The target is glutaredoxin from Gammaproteobacteria.

Target sequence: MKQYELFYFPSCPFCQFVLNELPAIDKQVSLKNIMDNFDYRNELMAGGGKTQVPCLKIINDDKTQWLYESQDIVDFLKAE

Starting nanobody, numbered sequentially along the chain: EVQLVESGGGLVQPGGSLRLSCAASGFTGTFNHMAWFRQAPGKEREFVAESYRGGPIYYGASVVGRFTMSRDDSKNTVYLQMNSLRAEDTAVYYCAAGVVRGGSVGMDYWGQGTLVTVSS

A model of the two together, with the target as the first chain:
């Protein structure tokens, strides 16, 4: 079963676009505010390779994918 | 090369005020996102304030009502007005900045920090 984690910060308009779409998507997406916890920013950089937000971390068993870009994230979650 | 340089730190008594500045050089555009963080000895880096251009300013719970962030985009400079300072505000204060890339924004640039000491 896949797990979804969204890395974001509140002032980011691209992050707000994704957040506003989540209620219509029937997936549980955990939220990681990189301003609230600097370890989330470090995790994003180490795993995804850049500090850009929004970014969706997709965990499937032992495999992790990192998906950037607000529209791509929404499209992906709707298609799952 | 892009550089962020903080200034305005120093020693101040409790209840006092300081104004920090962060000036950017080596960057020909305007940063979309600018932020202040702080790190006290033995503690994790803590969020203080952030501003995305054209949007509201967000503050950390420990400083809201006492600190005011402002931006001067024509000078690529951000300010932090710190009022009613307390001993727990003692920290190295860092400026951070980021630019938009596609449908995302980063936090790629960091200054070296300026020390603020609040002590009687």
């Amino acid at each position: 079963m896949k797990q979804y984690e969204l890395f974001y910060f509140p002032s980011c308009p691209f992050c707000q676009f994704v957040l506003n779409e989540l209620p219509a998507i029937d997936k549980q997406v955990s939220l990681k505010n990189i301003m609230d916890n600097f370890d989330y920013r470090n995790e994003l950089m180490a795993g995804g390779g850049k500090t850009q937000v929004p970014c969706l971390k997709i965990i499937n068993d032992d495999k992790t994918q990192w998906l950037y870009e607000s529209q791509d994230i929404v499209d992906f979650l709707k298609a799952e | 090369e892009v550089q962020l340089v903080e200034s305005g730190g120093g020693l101040v008594q409790p209840g006092g005020s300081l104004r920090l500045s962060c000036a950017a050089s080596g960057f020909t555009g305007t940063f979309n996102h600018m932020a202040w963080f702080r790190q006290a000895p033995g503690k994790e880096r803590e969020f203080v304030a952030e501003s995305y251009r054209g949007g509201p300013i967000y503050y950390g719970a420990s400083v809201v009502g006492r600190f005011t962030m402002s931006r001067d985009d024509s000078k690529n400079t951000v300010y932090l007005q710190m009022n009613s300072l307390r001993a727990e505000d003692t920290a190295v204060y860092y400026c951070a900045a980021g630019v938009v890339r596609g449908g995302s924004v980063g936090m790629d640039y960091w200054g070296q920090g300026t020390l603020v000491t609040v002590s009687s």

Every structure and binding outcome here is a computer prediction rather than a measurement.

## Round 1: D108F

Problem: Is predicted binding enhanced by D108F in CDR3?

Solution: No, it is diminished. Asp108 hydrogen-bonds to the target's Thr51, whereas phenylalanine rests against its Gln52. The neighboring loop backbone also loses hydrogen bonds to target Arg41, Thr51 and Gln52, suggesting that the ring unsettles it. The starting design remains the reference.

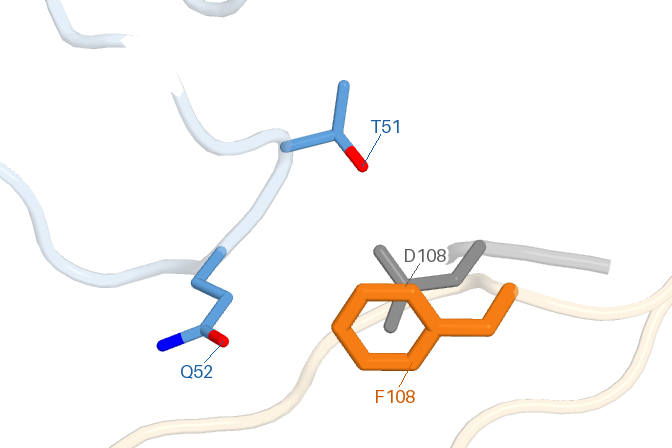
D108F near target Thr51 and Gln52, with the old side chain gray, the new one orange and target residues blue. Here and below, any dashes link polar atoms that lie close in one sampled model; some don't hold up in repeat predictions, and the text doesn't count them.

## Round 2: Y58M

Problem: In the model, does Y58M in CDR2 tighten or loosen the complex?

Solution: Neither. Tyr58 lies against the target's Pro10 and Ser11, while methionine finds no lasting contact. That packing seems dispensable, or is offset by new contacts from binder His33 and Tyr52. The reference stands.

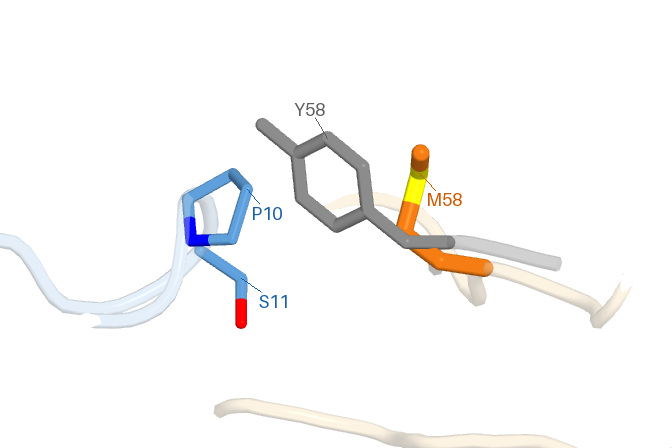
Y58M beside target Pro10 and Ser11.

## Round 3: G102R

Problem: What does G102R in CDR3 do to the predicted strength of the complex?

Solution: It strengthens it. Glycine only grazes the target's Phe14 and Glu69. Arginine lies along Glu69 and forms a salt bridge with it, so a long, positive side chain appears to suit this acidic patch. G102R joins the reference.

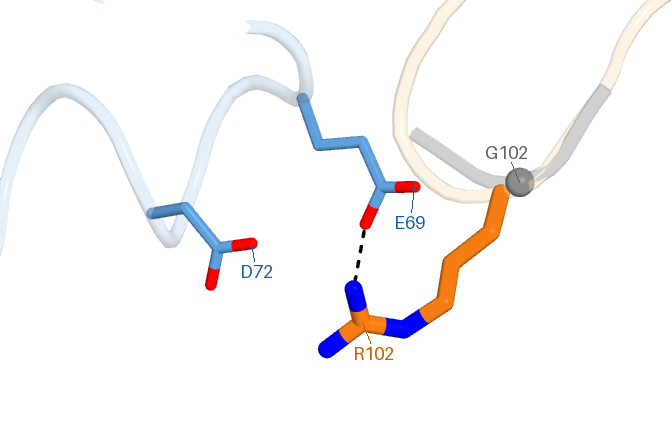
G102R with target Glu69 and Asp72.

## Round 4: R102P, G103S and D108N

Problem: If the reference acquires R102P, G103S and D108N, which way would predicted binding move?

Solution: Sharply downward. Proline gives up the salt bridge to target Glu69 and restricts the CDR3 backbone. Ser103 adds hydrogen bonds to the target's Glu69 and Ser70, and Asn108 trades its Thr51 for Gln52. Proline is a plausible culprit, but the effects cannot be separated. None is kept.

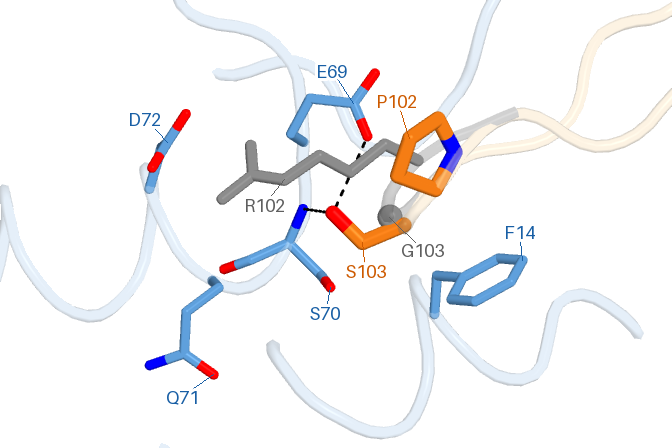
R102P and G103S near target Phe14, Glu69, Ser70 and Asp72.

## Round 5: R101L

Problem: Would the nanobody be expected to bind better or worse after R101L in CDR3?

Solution: Neither; it should be similar. Arginine and leucine both lean on the target's Gln52, suggesting that this contact needs no charge. Arg101 stays.

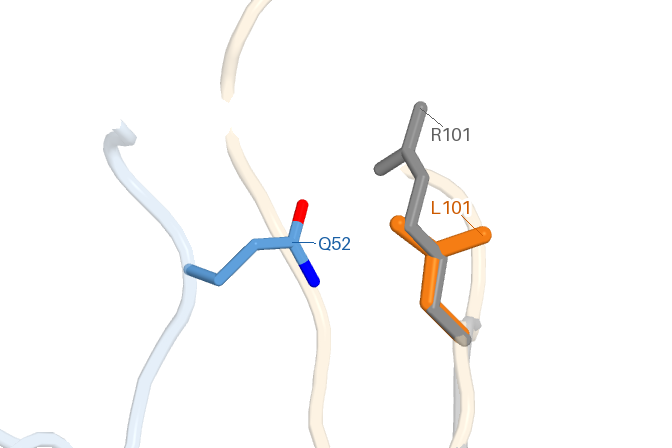
R101L beside target Gln52.

## Round 6: G103L

Problem: Should G103L in CDR3 be considered a predicted gain of binding?

Solution: Yes. Leucine keeps glycine's backbone hydrogen bond to target Ser70 and adds packing against Phe14, Glu69 and Gln71, probably covering surface that glycine leaves bare. Its backbone and the binder's Ser104 also gain hydrogen bonds to Glu69. G103L is carried forward.

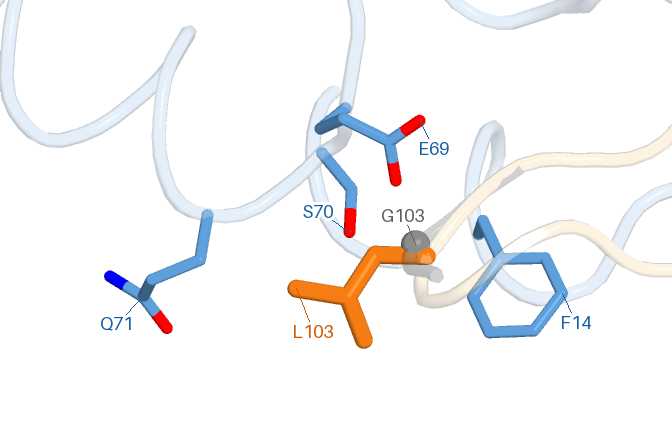
G103L among target Phe14, Glu69, Ser70 and Gln71.

## Round 7: M107L

Problem: Is modelled binding enhanced by M107L in CDR3?

Solution: No, it is greatly diminished. Met107 packs against the target's Met35 and Arg41, with backbone hydrogen bonds to Arg41 and Thr51. Leucine loses the Arg41 packing and the Thr51 bond. In these surroundings, its branched shape may seat the backbone poorly. Met107 stays.

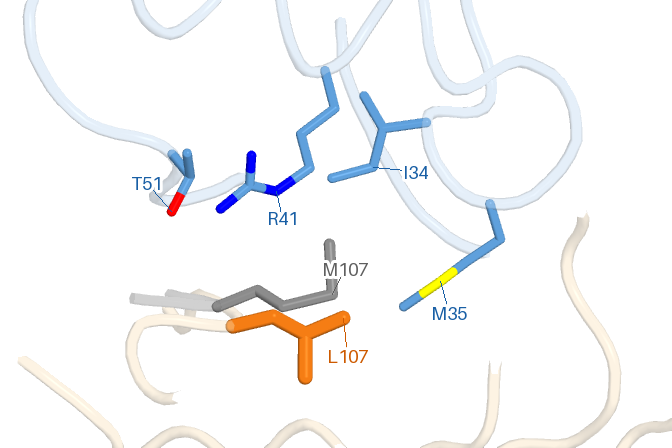
M107L near target Ile34, Met35, Arg41 and Thr51.

## Round 8: R102G

Problem: Does R102G tighten or loosen the modelled complex?

Solution: It loosens it. Arg102 now rests on target Glu69 and forms its salt bridge with Asp72. Glycine gives up both, and binder Ser104 loses its bond to Glu69, which together likely explain the decline. The reference keeps arginine.

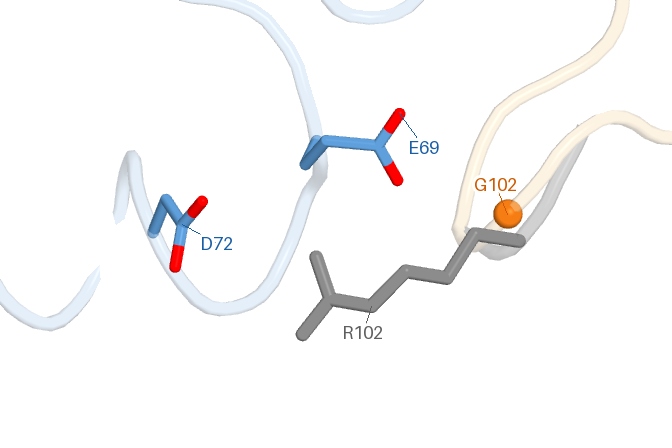
R102G with target Glu69 and Asp72.

## Round 9: E50Y

Problem: What does E50Y in CDR2 do to predicted binding?

Solution: It weakens it severely. Glu50 hydrogen-bonds to the target's Ser11 and touches its Met35. The tyrosine variant cannot be placed reliably, so its contacts are unknown, though a bulky ring may not fit here. Glu50 stays.

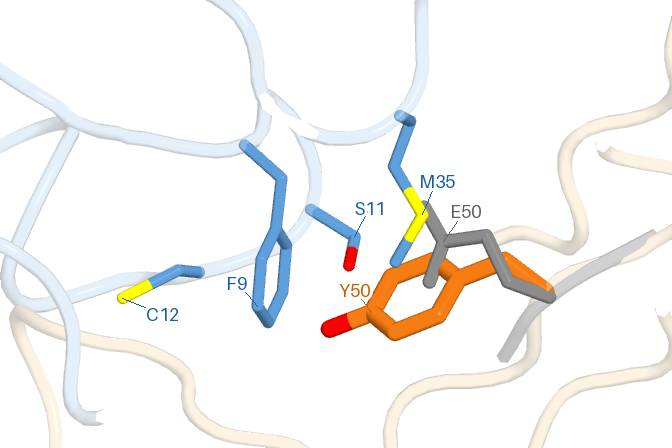
E50Y, laid onto the earlier design's pose, near target Phe9, Ser11, Cys12 and Met35.

## Round 10: H33W

Problem: With H33W in CDR1, which direction would modelled binding move?

Solution: Upward. Histidine touches only the target's Phe9, while the larger tryptophan spans Phe9 and Met35, plausibly covering this hydrophobic patch better. Binder Met107 shifts from Met35 toward Phe9 and Ile34. H33W enters the reference.

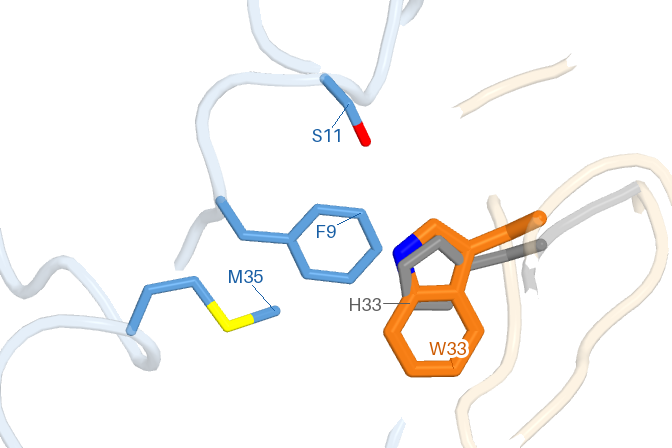
H33W with target Phe9, Ser11 and Met35.

## Round 11: S104R

Problem: Is the nanobody predicted to bind better or worse after S104R in CDR3?

Solution: Worse. Serine hydrogen-bonds to the target's Gln52 and Glu69. Arginine keeps the Gln52 bond and forms a salt bridge with Glu69, but approaches the target's positive Lys50. Binder Arg101, Val105 and Met107 each lose some packing, so repulsion and crowding may outweigh the gains. Ser104 stays.

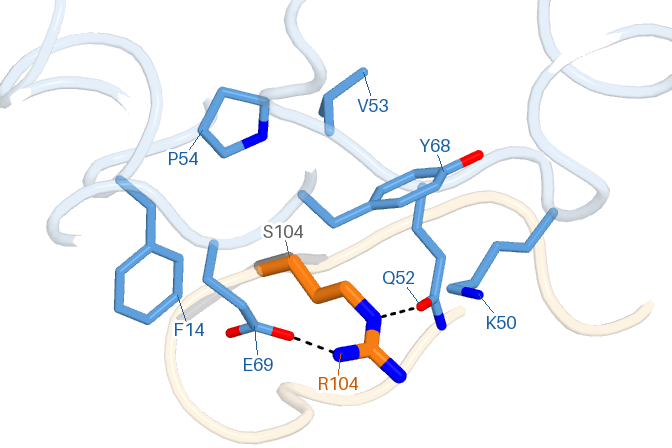
S104R among target Lys50, Gln52, Tyr68 and Glu69.

## Round 12: R102G with Trp33 present

Problem: Does R102G count as a predicted gain of binding in the current reference?

Solution: No, it is about neutral. As in round 8, the contacts with target Glu69 and Asp72 fall away, so they do not explain the different outcome. Perhaps Trp33 makes the complex less reliant on them. Arg102 is retained.

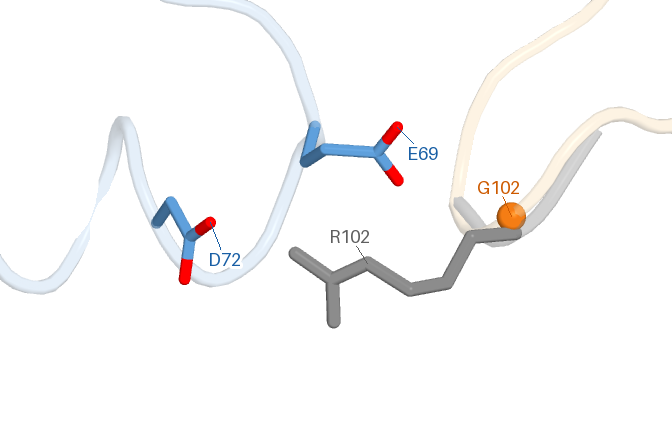
R102G beside target Glu69 and Asp72.

## Round 13: Y58H, M107L and D108E

Problem: Is predicted binding enhanced by Y58H, M107L and D108E together?

Solution: Yes. His58 gives up tyrosine's packing on target Pro10 and Ser11, and Glu108, like the aspartate it replaces, only brushes Thr51. Leu107 loses methionine's packing on the target's Ile34 and Arg41, but keeps Phe9 and makes backbone hydrogen bonds to both Arg41 and Thr51.

The Thr51 bond was lost in round 7, so leucine's fit may depend on its neighbors. No single substitution can take the credit, and all three are carried forward.

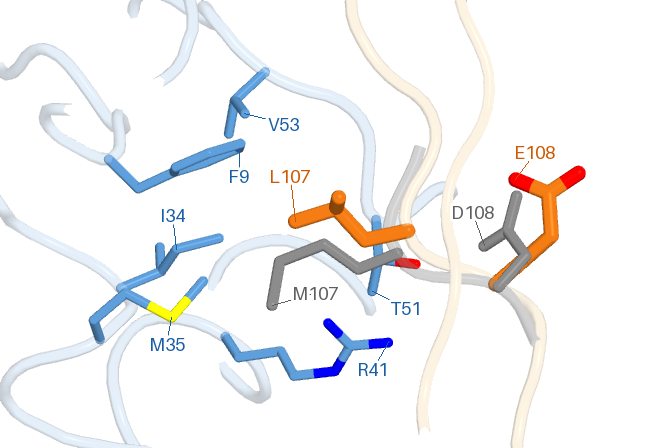
M107L and D108E near target Phe9, Ile34, Arg41 and Thr51.

## Round 14: Y52A, L103V and G106A

Problem: In the model, do Y52A, L103V and G106A tighten or loosen the complex?

Solution: They loosen it drastically, leaving no dependable structure. Y52A removes the CDR2 ring lying on target Ser11 and Pro13, L103V shortens the side chain against Phe14, and G106A adds a methyl group near Thr51 and Gln52. Any could contribute, and none is kept.

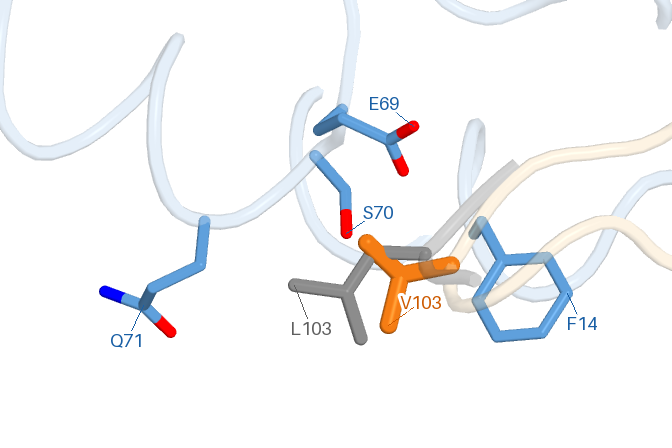
L103V near target Phe14, Glu69, Ser70 and Gln71.

## Round 15: H58R, L103P and S104Y

Problem: What do H58R, L103P and S104Y do to the complex's predicted strength?

Solution: They weaken it greatly, and the binding position becomes uncertain. His58 has little contact to lose. Proline, however, lacks the backbone NH that could help position 103 bond to target Glu69 and Ser70, and tyrosine may crowd serine's place beside Gln52. The cause is not isolated, and the reference stands.

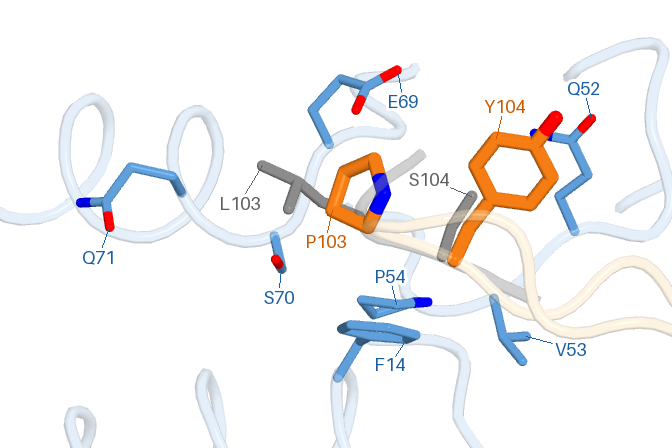
L103P and S104Y near target Phe14, Gln52, Glu69 and Ser70.

## Round 16: R102G, L103G and L107M

Problem: If the reference takes on R102G, L103G and L107M, where would predicted binding go?

Solution: Downward. The glycines surrender the salt bridge to target Asp72 and the packing on Phe14, Glu69 and Gln71. Met107 trades the target's Phe9 for Ile34 and Met35 and loses the backbone bond to Arg41. Since R102G alone was neutral in round 12, the other reversions may matter more. None is adopted.

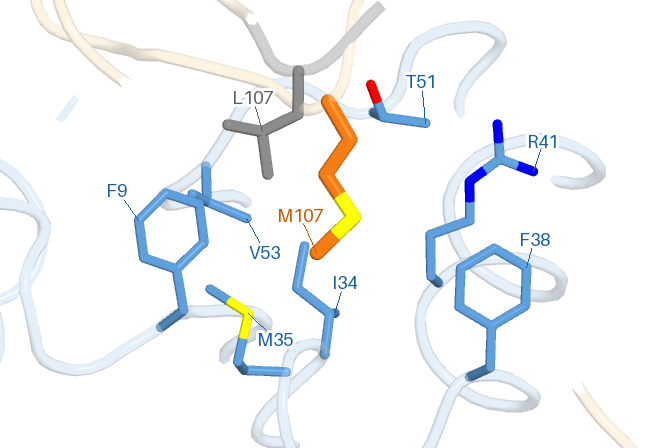
L107M among target Phe9, Ile34, Met35, Arg41 and Thr51.

## Round 17: E50S

Problem: Would the nanobody be expected to bind better or worse after E50S?

Solution: Much worse. Serine seems too short to keep glutamate's hydrogen bond to target Ser11. Binder Tyr52 also slips off Ser11, while Leu107 and Trp110 lose contacts with target Arg41. With both a larger and a smaller replacement faring badly, glutamate's reach and polarity appear important. Glu50 stays.

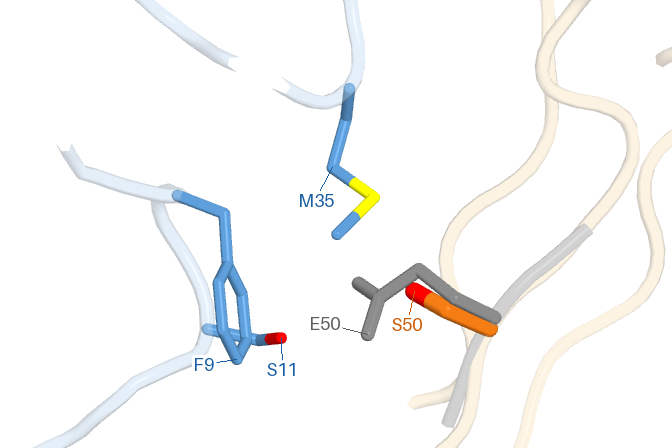
E50S near target Phe9, Ser11 and Met35.

## What the predictions favor

The best design is the reference from round 13, carrying H33W, Y58H, G102R, G103L, M107L and D108E. It is predicted to bind far better than the start, with a confidently modelled interface.

Final sequence: EVQLVESGGGLVQPGGSLRLSCAASGFTGTFNWMAWFRQAPGKEREFVAESYRGGPIHYGASVVGRFTMSRDDSKNTVYLQMNSLRAEDTAVYYCAAGVVRRLSVGLEYWGQGTLVTVSS

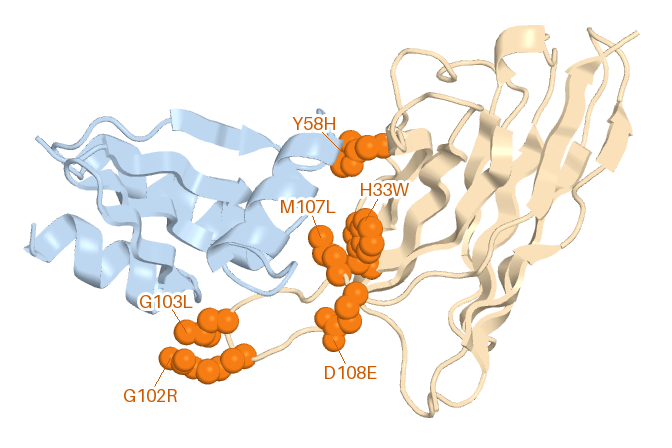
The final complex, with the target pale blue, the binder pale orange and side chains that differ from the start as orange spheres.

The predictions favor hydrophobic cover for the target's exposed nonpolar residues: Trp33 over Phe9 and Met35, and Leu103 against Phe14. Binder Val105 also contacts Phe9, Cys12 and Phe14, while framework Phe37, Arg45, Phe47 and Trp110 cover the target's Met35 and Phe38, though these positions were never varied.

Among polar contacts, the models favor Glu50 reaching target Ser11, and a small Ser104 bonding to Gln52 and Glu69. Arg102 suits the target's acidic Glu69 and Asp72, but matters less once Trp33 is present. Binder positions 58 and 101 appear tolerant.

CDR3's backbone hydrogen bonds to target Arg41, Thr51, Val53 and Ser70 look worth preserving, and the choice between leucine and methionine at 107 seems to depend on context. The predictions argue against tyrosine or serine at 50, arginine at 104 and phenylalanine at 108, and more tentatively against proline at 102 or 103, which was tried only in combinations.